# Side-chain changes in a nanobody against a DUF779 protein

The starting design was a 122-residue nanobody (VHH) directed against a DUF779 domain-containing protein from Bacillales. It could not be placed on the target with confidence, so how it sat was uncertain. All structures and binding effects described here were predicted by computation, and none was measured.

Target sequence: MVKRVEVTPEALQMIRFLKEKHGPIMFHQSGGCCEGSAPMCYKQGDFQVGSVDLLLETIDEDVPFYMHEALYRYNKHTQIIVDLIDGFGSGFSLESLEGKSFLSRSRMFTDEEYAEIKKSL

Starting nanobody: EVQLVESGGGLVQPGGSLRLSCAASGFTFSINAMAWYRQAPGKGRELVAGIMPTGSTLYADSVKGRFTISRDNAKNTLYLQMNSLRPEDTAVYYCAAFLWDYSAGYRLEIYWGQGTLVTVSS

Backbone model:
Amino acid sequence: MVKRVEVTPEALQMIRFLKEKHGPIMFHQSGGCCEGSAPMCYKQGDFQVGSVDLLLETIDEDVPFYMHEALYRYNKHTQIIVDLIDGFGSGFSLESLEGKSFLSRSRMFTDEEYAEIKKSL
Amino acid sequence: EVQLVESGGGLVQPGGSLRLSCAASGFTFSINAMAWYRQAPGKGRELVAGIMPTGSTLYADSVKGRFTISRDNAKNTLYLQMNSLRPEDTAVYYCAAFLWDYSAGYRLEIYWGQGTLVTVSS
Repeated sequence: MVKRVEVTPEALQMIRFLKEKHGPIMFHQSGGCCEGSAPMCYKQGDFQVGSVDLLLETIDEDVPFYMHEALYRYNKHTQIIVDLIDGFGSGFSLESLEGKSFLSRSRMFTDEEYAEIKKSL
Repeated sequence: EVQLVESGGGLVQPGGSLRLSCAASGFTFSINAMAWYRQAPGKGRELVAGIMPTGSTLYADSVKGRFTISRDNAKNTLYLQMNSLRPEDTAVYYCAAFLWDYSAGYRLEIYWGQGTLVTVSS
């Protein structure tokens, strides 16, 4: 079954490392409208999830990925793919301590994929 | 206007201590994450320590156990206590504030101070 959020192998490895190092973690993406936006990775509890934050997916069984609803409206037809690159992001995200940066890439769902993913919301 | 003013840098011997301060103004200090970054000559800027509004802290591995980040919300001041200093800690240290820009869809913006030089040398 297609998911709203996927992760690359490199991102998954970092996510598992961060869980081991810091305990429960989460993602939140707001701001920006397009490919290349950076999701923020926090320890759970460090970002206060509000009524405007939609839970799009749970990564690796226990890492929630939230997106601001205004951003979701423009991205509801796209799959988010969390990637990992070298460098120091400008944000206060956990992977920055490891000299890395999470990055959201995107692709359009096919019509068949979107018909299926709509059933899960 | 957002202003961040660092102080407390200087020349110190290996094994010594320094306390950096960052006086903040122009925003609501208590609800924003704050951090210290550093930049050594010829190198990129790196995250040293961060503190969330919740009080949760995080540290680069190279400074863990030696540096302590703290904040005083009543004084709008961020601190970095640096103990057991090493020559490798020589850098310009920058205060950073992470503010939400609600007019741009809750985008996180970073504001920087001017930096304060720390030199660890015999």

Residues are numbered sequentially along each chain, without an antibody numbering scheme. In each trial, a script made one change to the incumbent, the best design up to that point.

## Trial 1: S56Q

The S56Q variant, altered in CDR2, was examined for binding, and the predicted result was a loss relative to the incumbent. Glutamine kept the position polar while lengthening its reach. Neither design had a reliable pose, so no contact could explain the loss, and serine stayed.

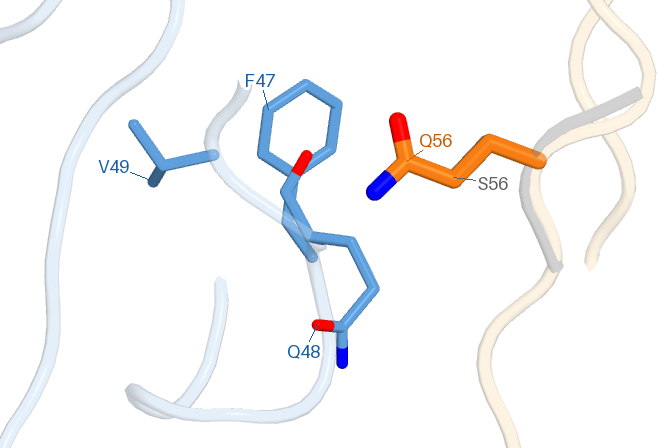
S56Q with the old binder laid onto the new pose, showing the old side chain in gray, the new one in orange and target F47, Q48 and V49 in blue. The close-ups each come from a single predicted structure, whose polar contacts are dashed; the description keeps to bonds found in a majority of the models.

## Trial 2: S56K

Consider S56K, which lowered predicted affinity relative to the incumbent. Lysine put a long, positively charged side chain at the same CDR2 position. The placement remained too uncertain to say why this hurt, and the change was dropped.

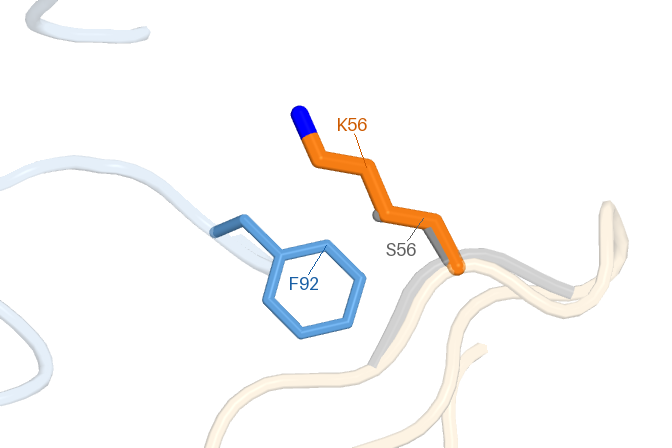
S56K with the old binder laid onto the new pose, shown with target F92.

## Trial 3: W100P

In the calculations, W100P appeared to be neutral. Replacing a large aromatic residue in CDR3 with backbone-constraining proline was chemically drastic. However, a tie between two designs that lacked a trustworthy pose said little about the value of either side chain. The starting design remained the incumbent.

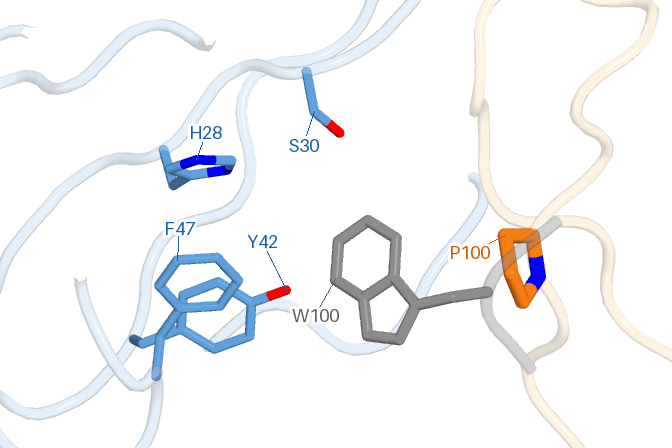
W100P with target H28, S30, Y42 and F47.

## Trial 4: F98D

The F98D mutant looked like a large improvement in predicted binding. The nanobody now had a defined pose, in which D98 of CDR3 lay against target F92.

Aspartate is not an obvious partner for a phenyl ring, so this contact alone hardly explained the gain. One possibility is that the bulky binder phenylalanine had obstructed the approach of target F92, and the shorter side chain made room. F98D was carried forward.

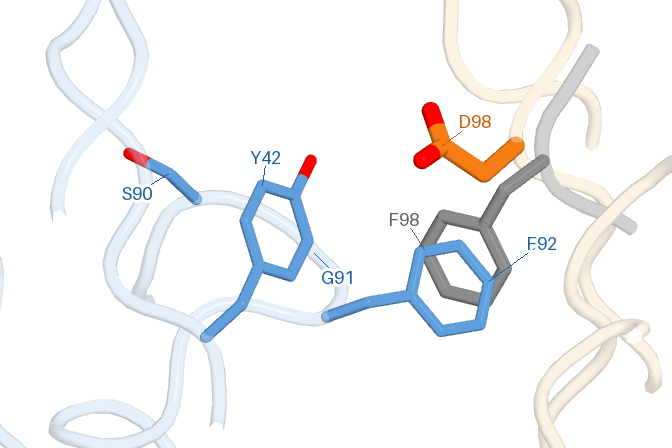
F98D with target Y42, S90, G91 and F92.

## Trial 5: W100I

For W100I, the computed result was a loss of binding relative to the new incumbent. Binder W100 had rested against target H28 and F47, whereas isoleucine only grazed target Y42 and F47. Elsewhere, binder Y106 reached target G31, but framework Y37 left target G91.

Isoleucine is also hydrophobic, which suggested that, in this pose, the breadth of the tryptophan ring mattered. Tryptophan was kept.

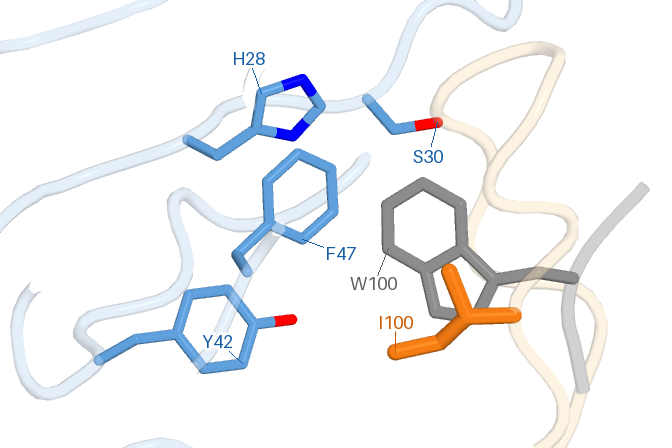
W100I with target H28, S30, Y42 and F47.

## Trial 6: Y59F

Take Y59F, in CDR2: modelled affinity was neither raised nor lowered. With or without its hydroxyl, the ring only brushed target L97, consistent with a peripheral position. Neighbouring binder L58 gained packing against target L97 without a clear benefit, and the incumbent stood.

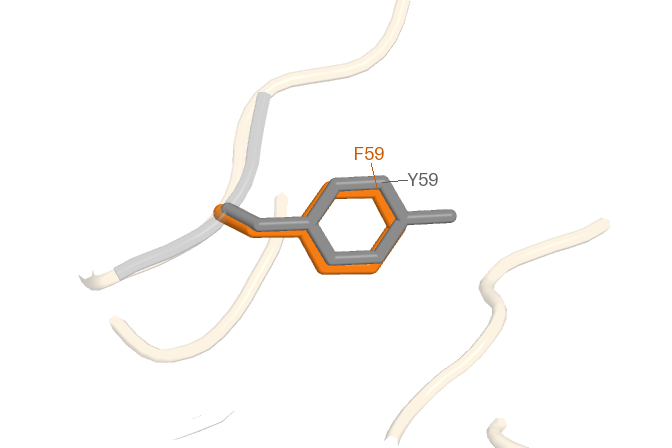
Y59F, with no target residue close enough to be drawn.

## Trial 7: W100Q

According to the prediction, W100Q appeared to compromise binding. Glutamine gave up the packing against target H28 and F47 and scarcely reached target Y42. Binder Y37 also lost target G91, and binder R107 lost its backbone hydrogen bond to target S30.

New contacts from binder M52 to target F92 and binder Y106 to target G31 did not compensate. A flexible amide seemed a poor substitute for a flat ring beside aromatic partners, and the change was discarded.

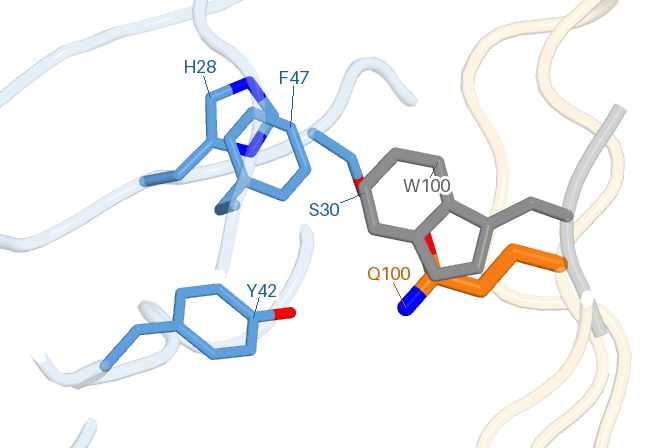
W100Q with target H28, S30, Y42 and F47.

## Trial 8: W100R

The W100R mutant looked like a step backward in computed affinity. Arginine traded the tryptophan's packing for a hydrogen bond to target Y42, and the pose shifted. Binder R107 gained contact with target S90 but lost its backbone bond to target S30. The hydrogen bond from binder T54 to target D46 also went, as did the packing of binder Y37 against target G91.

Together, the substitutions made after F98D suggested that this pose favored a broad aromatic surface here. The incumbent kept W100.

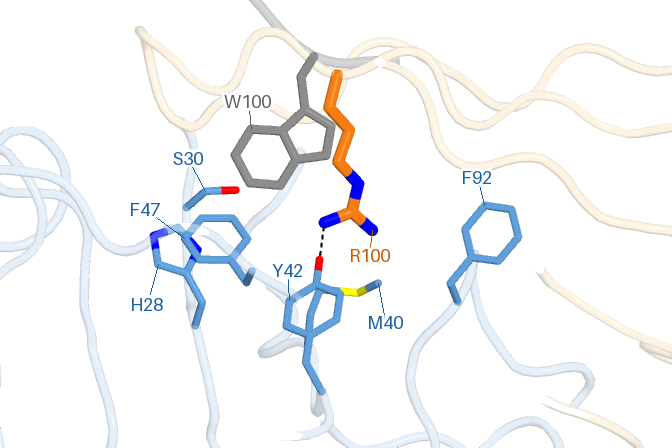
W100R with target H28, S30, M40, Y42, F47 and F92.

## Trial 9: A35Y

Binding was next evaluated for A35Y, in CDR1, and the prediction was a large loss. Both alanine and tyrosine packed against target F92, but with tyrosine present, binder A33 lost target F92 and binder M52 lost target Y42. Binder Y106 gained target G31 and G32.

Since a methyl group already reached the target, the much larger ring probably propped the nearby surfaces apart. Alanine was retained.

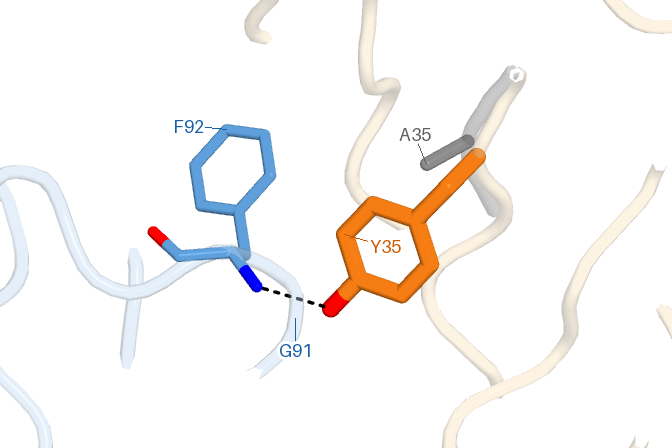
A35Y with target G91 and F92.

## Trial 10: R107N

Consider R107N, in CDR3, where expected affinity fell below the incumbent's. Arginine had made a backbone hydrogen bond to target S30, bonded to the backbone of target E35, and lain against target G36 and M40. Asparagine kept only a marginal contact with target S30, presumably being too short to span this patch.

Binder Y37 lost target G91, and binder A104 lost its backbone bond to target H68. Binder I110 gained target S90, and binder D61 moved clear of the like-charged target E98, but these did not offset the losses. Arginine stayed.

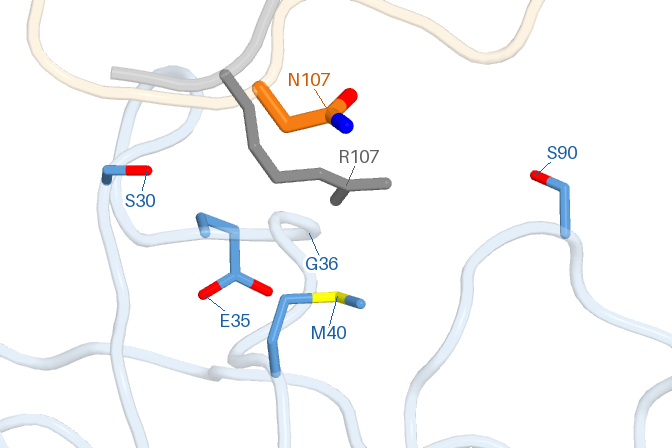
R107N with target S30, E35, G36, M40 and S90.

## Trial 11: G105Y

As modelled, G105Y appeared to be neutral for binding. Glycine and tyrosine alike only skimmed target H68, while binder Y106 gained packing against target G31 and G32. This CDR3 position seemed to have room for a ring but little for it to grip. The change was not adopted.

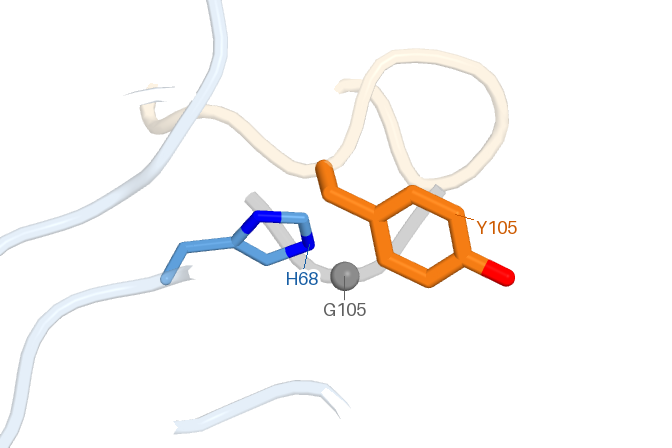
G105Y with target H68.

## Trial 12: I110Y

The I110Y mutant looked like a setback for predicted binding. This CDR3 isoleucine had packed against target G91 and made a backbone hydrogen bond to target E35. Tyrosine contacted both target G91 and F92, and binder W100 gained target S30, but the backbone bond disappeared.

A larger side chain can displace its own main chain, which may be how extra packing came at a net cost. The incumbent was unchanged.

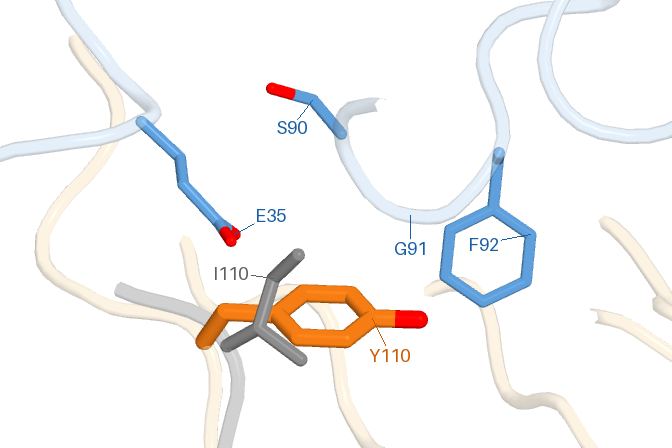
I110Y with target E35, S90, G91 and F92.

## Trial 13: I110R

When I110R was examined, the result was a large loss in computed binding. Arginine lay against target S90 and kept neither of the isoleucine's contacts. The backbone bonds from binder A104 to target H68 and binder R107 to target S30 broke, and R107 also left target M40. Binder Y106 made a backbone bond to target S30 instead.

The long, charged side chain seemed to disturb the seating of CDR3 more widely than tyrosine had. Isoleucine was kept.

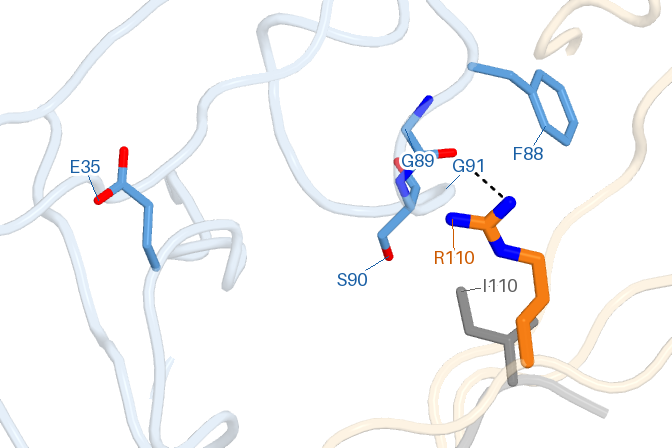
I110R with target E35, F88, G89, S90 and G91.

## Trial 14: S56Y

Take S56Y, which sharply lowered predicted affinity. In the incumbent, binder S56 formed a hydrogen bond to target D46. Tyrosine exchanged this for a hydrogen bond to target H22 and packing against target K43. Binder Y106 gained target G32, while binder Y37 lost target G91.

A short hydroxyl well placed beside a carboxylate was plausibly worth more than the new contacts. Serine stayed, having also outperformed glutamine and lysine before there was a clear pose.

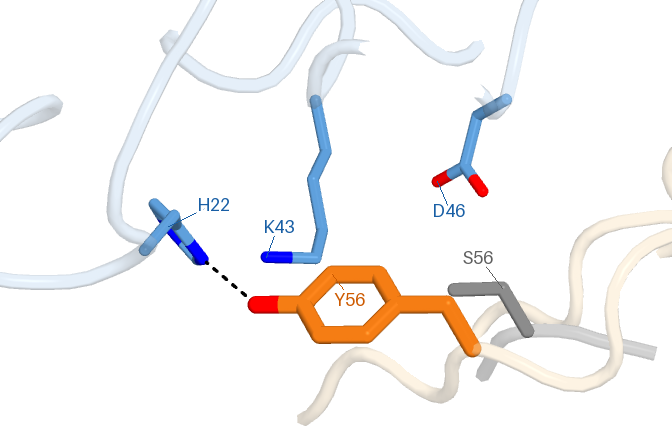
S56Y with target H22, K43 and D46.

## Trial 15: R107Y

In the calculations, R107Y appeared to weaken binding. Tyrosine found no stable partner, forfeiting arginine's contacts with target S30, E35, G36 and M40. Binder W100 also lost target H28 and binder Y37 lost target G91, although binder L58 gained target L97. A rigid ring apparently could not follow the path of the flexible arginine, and the change was rejected.

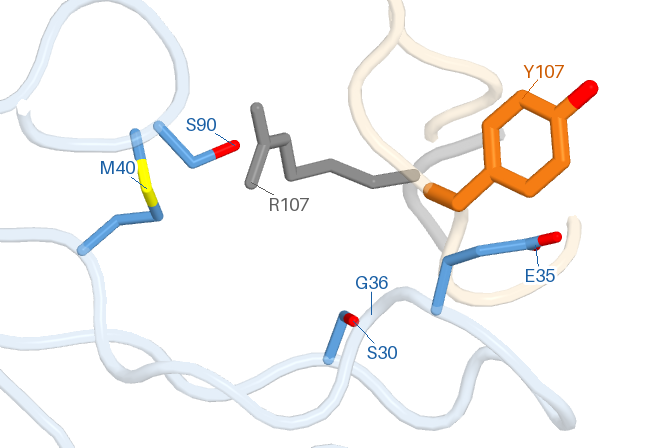
R107Y with target S30, E35, G36, M40 and S90.

## Trial 16: E109G

The E109G mutant looked like an improvement in modelled affinity. This CDR3 glutamate had only brushed target E35, and glycine made similarly faint contact with target E35 and G36. Firmer contacts appeared elsewhere, from binder M52 to target F92 and from binder Y106 to target G31 and G32.

Removing a negative charge near target E35 may have eased repulsion, or glycine may have let the loop settle. The binder Y106 contacts had also appeared in neutral and losing variants, so they were not a sufficient explanation. E109G joined F98D in the incumbent.

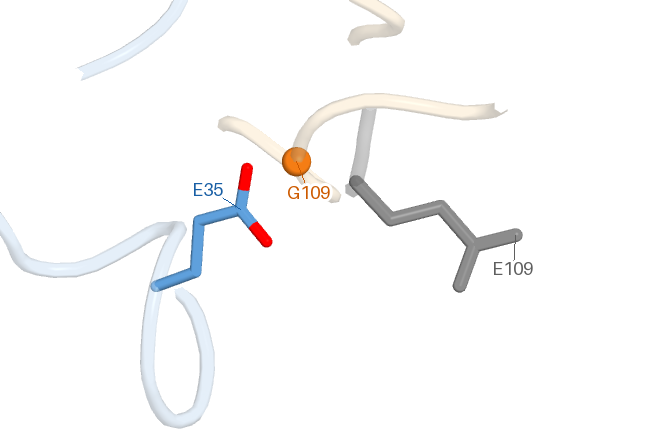
E109G with target E35.

## Trial 17: R107Y

R107Y was examined again, now alongside E109G, and the predicted result was a loss of binding. This time tyrosine kept the backbone bond to target S30, but it lacked the bond to the backbone of target E35 and the packing against target G36 and M40. That pointed to a contribution from the arginine side chain itself, which was retained.

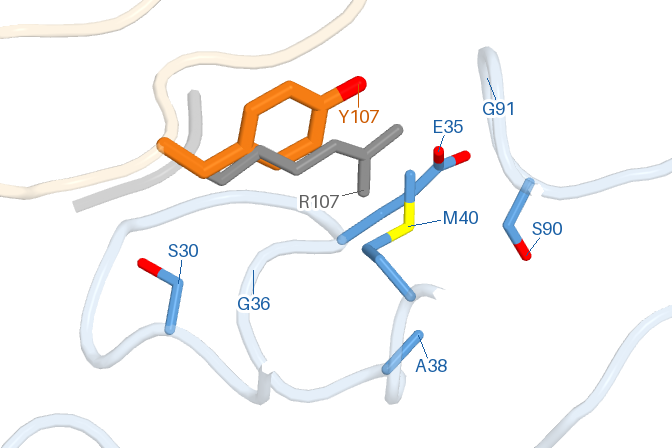
R107Y with target S30, E35, G36, A38, M40, S90 and G91.

## Trial 18: L58Y

Consider L58Y, in CDR2, which raised predicted affinity above the incumbent's. Leucine had packed against target F92, L94 and L97. Tyrosine kept the first two, extended its packing to target H22, K43 and D46, and formed a hydrogen bond to that aspartate. Binder L47 also gained target F92, binder T54 packed against target D46, and binder R107 bonded to the backbone of target S90.

Tyrosine probably suited this boundary because its ring could cover the hydrophobic residues while its hydroxyl reached the polar ones. The change was carried forward.

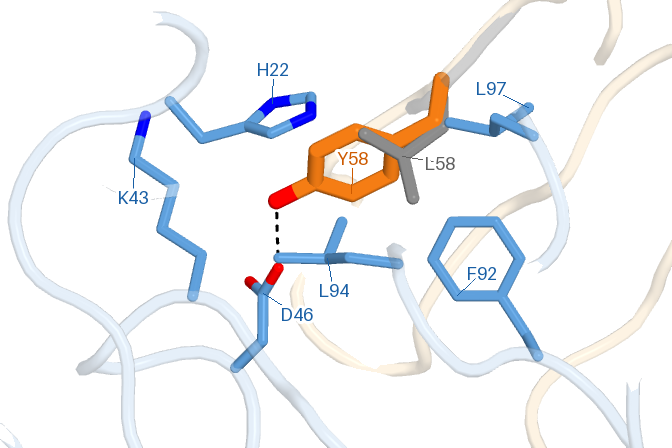
L58Y with target H22, K43, D46, F92, L94 and L97.

## The resulting design

The best design overall was L58Y/F98D/E109G. It ranked far above the start in predicted binding, and its interface was modelled with confidence.

Final nanobody: EVQLVESGGGLVQPGGSLRLSCAASGFTFSINAMAWYRQAPGKGRELVAGIMPTGSTYYADSVKGRFTISRDNAKNTLYLQMNSLRPEDTAVYYCAADLWDYSAGYRLGIYWGQGTLVTVSS

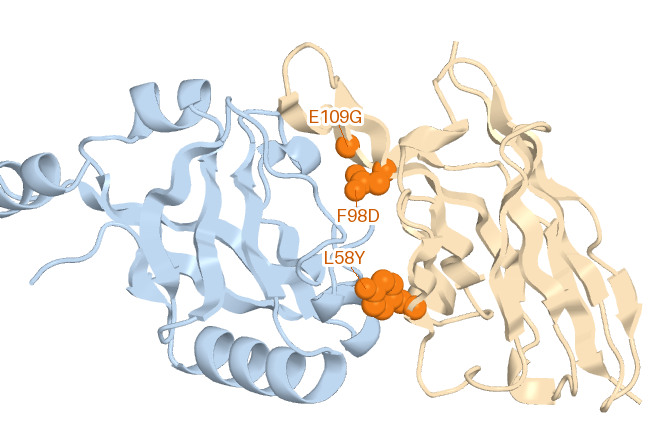
The whole final complex, with the target in pale blue, the binder in pale orange and the L58Y/F98D/E109G changes as orange spheres.

## What this target wants from a binder

Around target F92, the predictions favored modest side chains on the binder: alanine over tyrosine at 35, and aspartate over phenylalanine at 98, where size and charge were not tested separately. Binder L47, M52 and Y58 packed against that same target ring, while framework Y37 and W112 covered target F88.

At target D46, they favored hydrogen-bonding hydroxyls from CDR2, supplied by T54, a small S56 and an aromatic Y58.

In CDR3, they favored a broad W100 against target H28 and F47, and a long, hydrogen-donating R107 across target S30, E35, G36, M40 and S90. Binder I110 fitted against target G91 while keeping its backbone bond to target E35, and glycine was preferred to glutamate at binder 109. Binder A104 and Y106 met target H68.

The predictions argued against enlarging binder positions 35, 56 or 110, and against replacing W100 or R107 in the established pose. Binder positions 59 and 105 each tolerated the one change tried. New contacts generally failed to pay when they came at the expense of existing hydrogen bonds or neighbouring packing.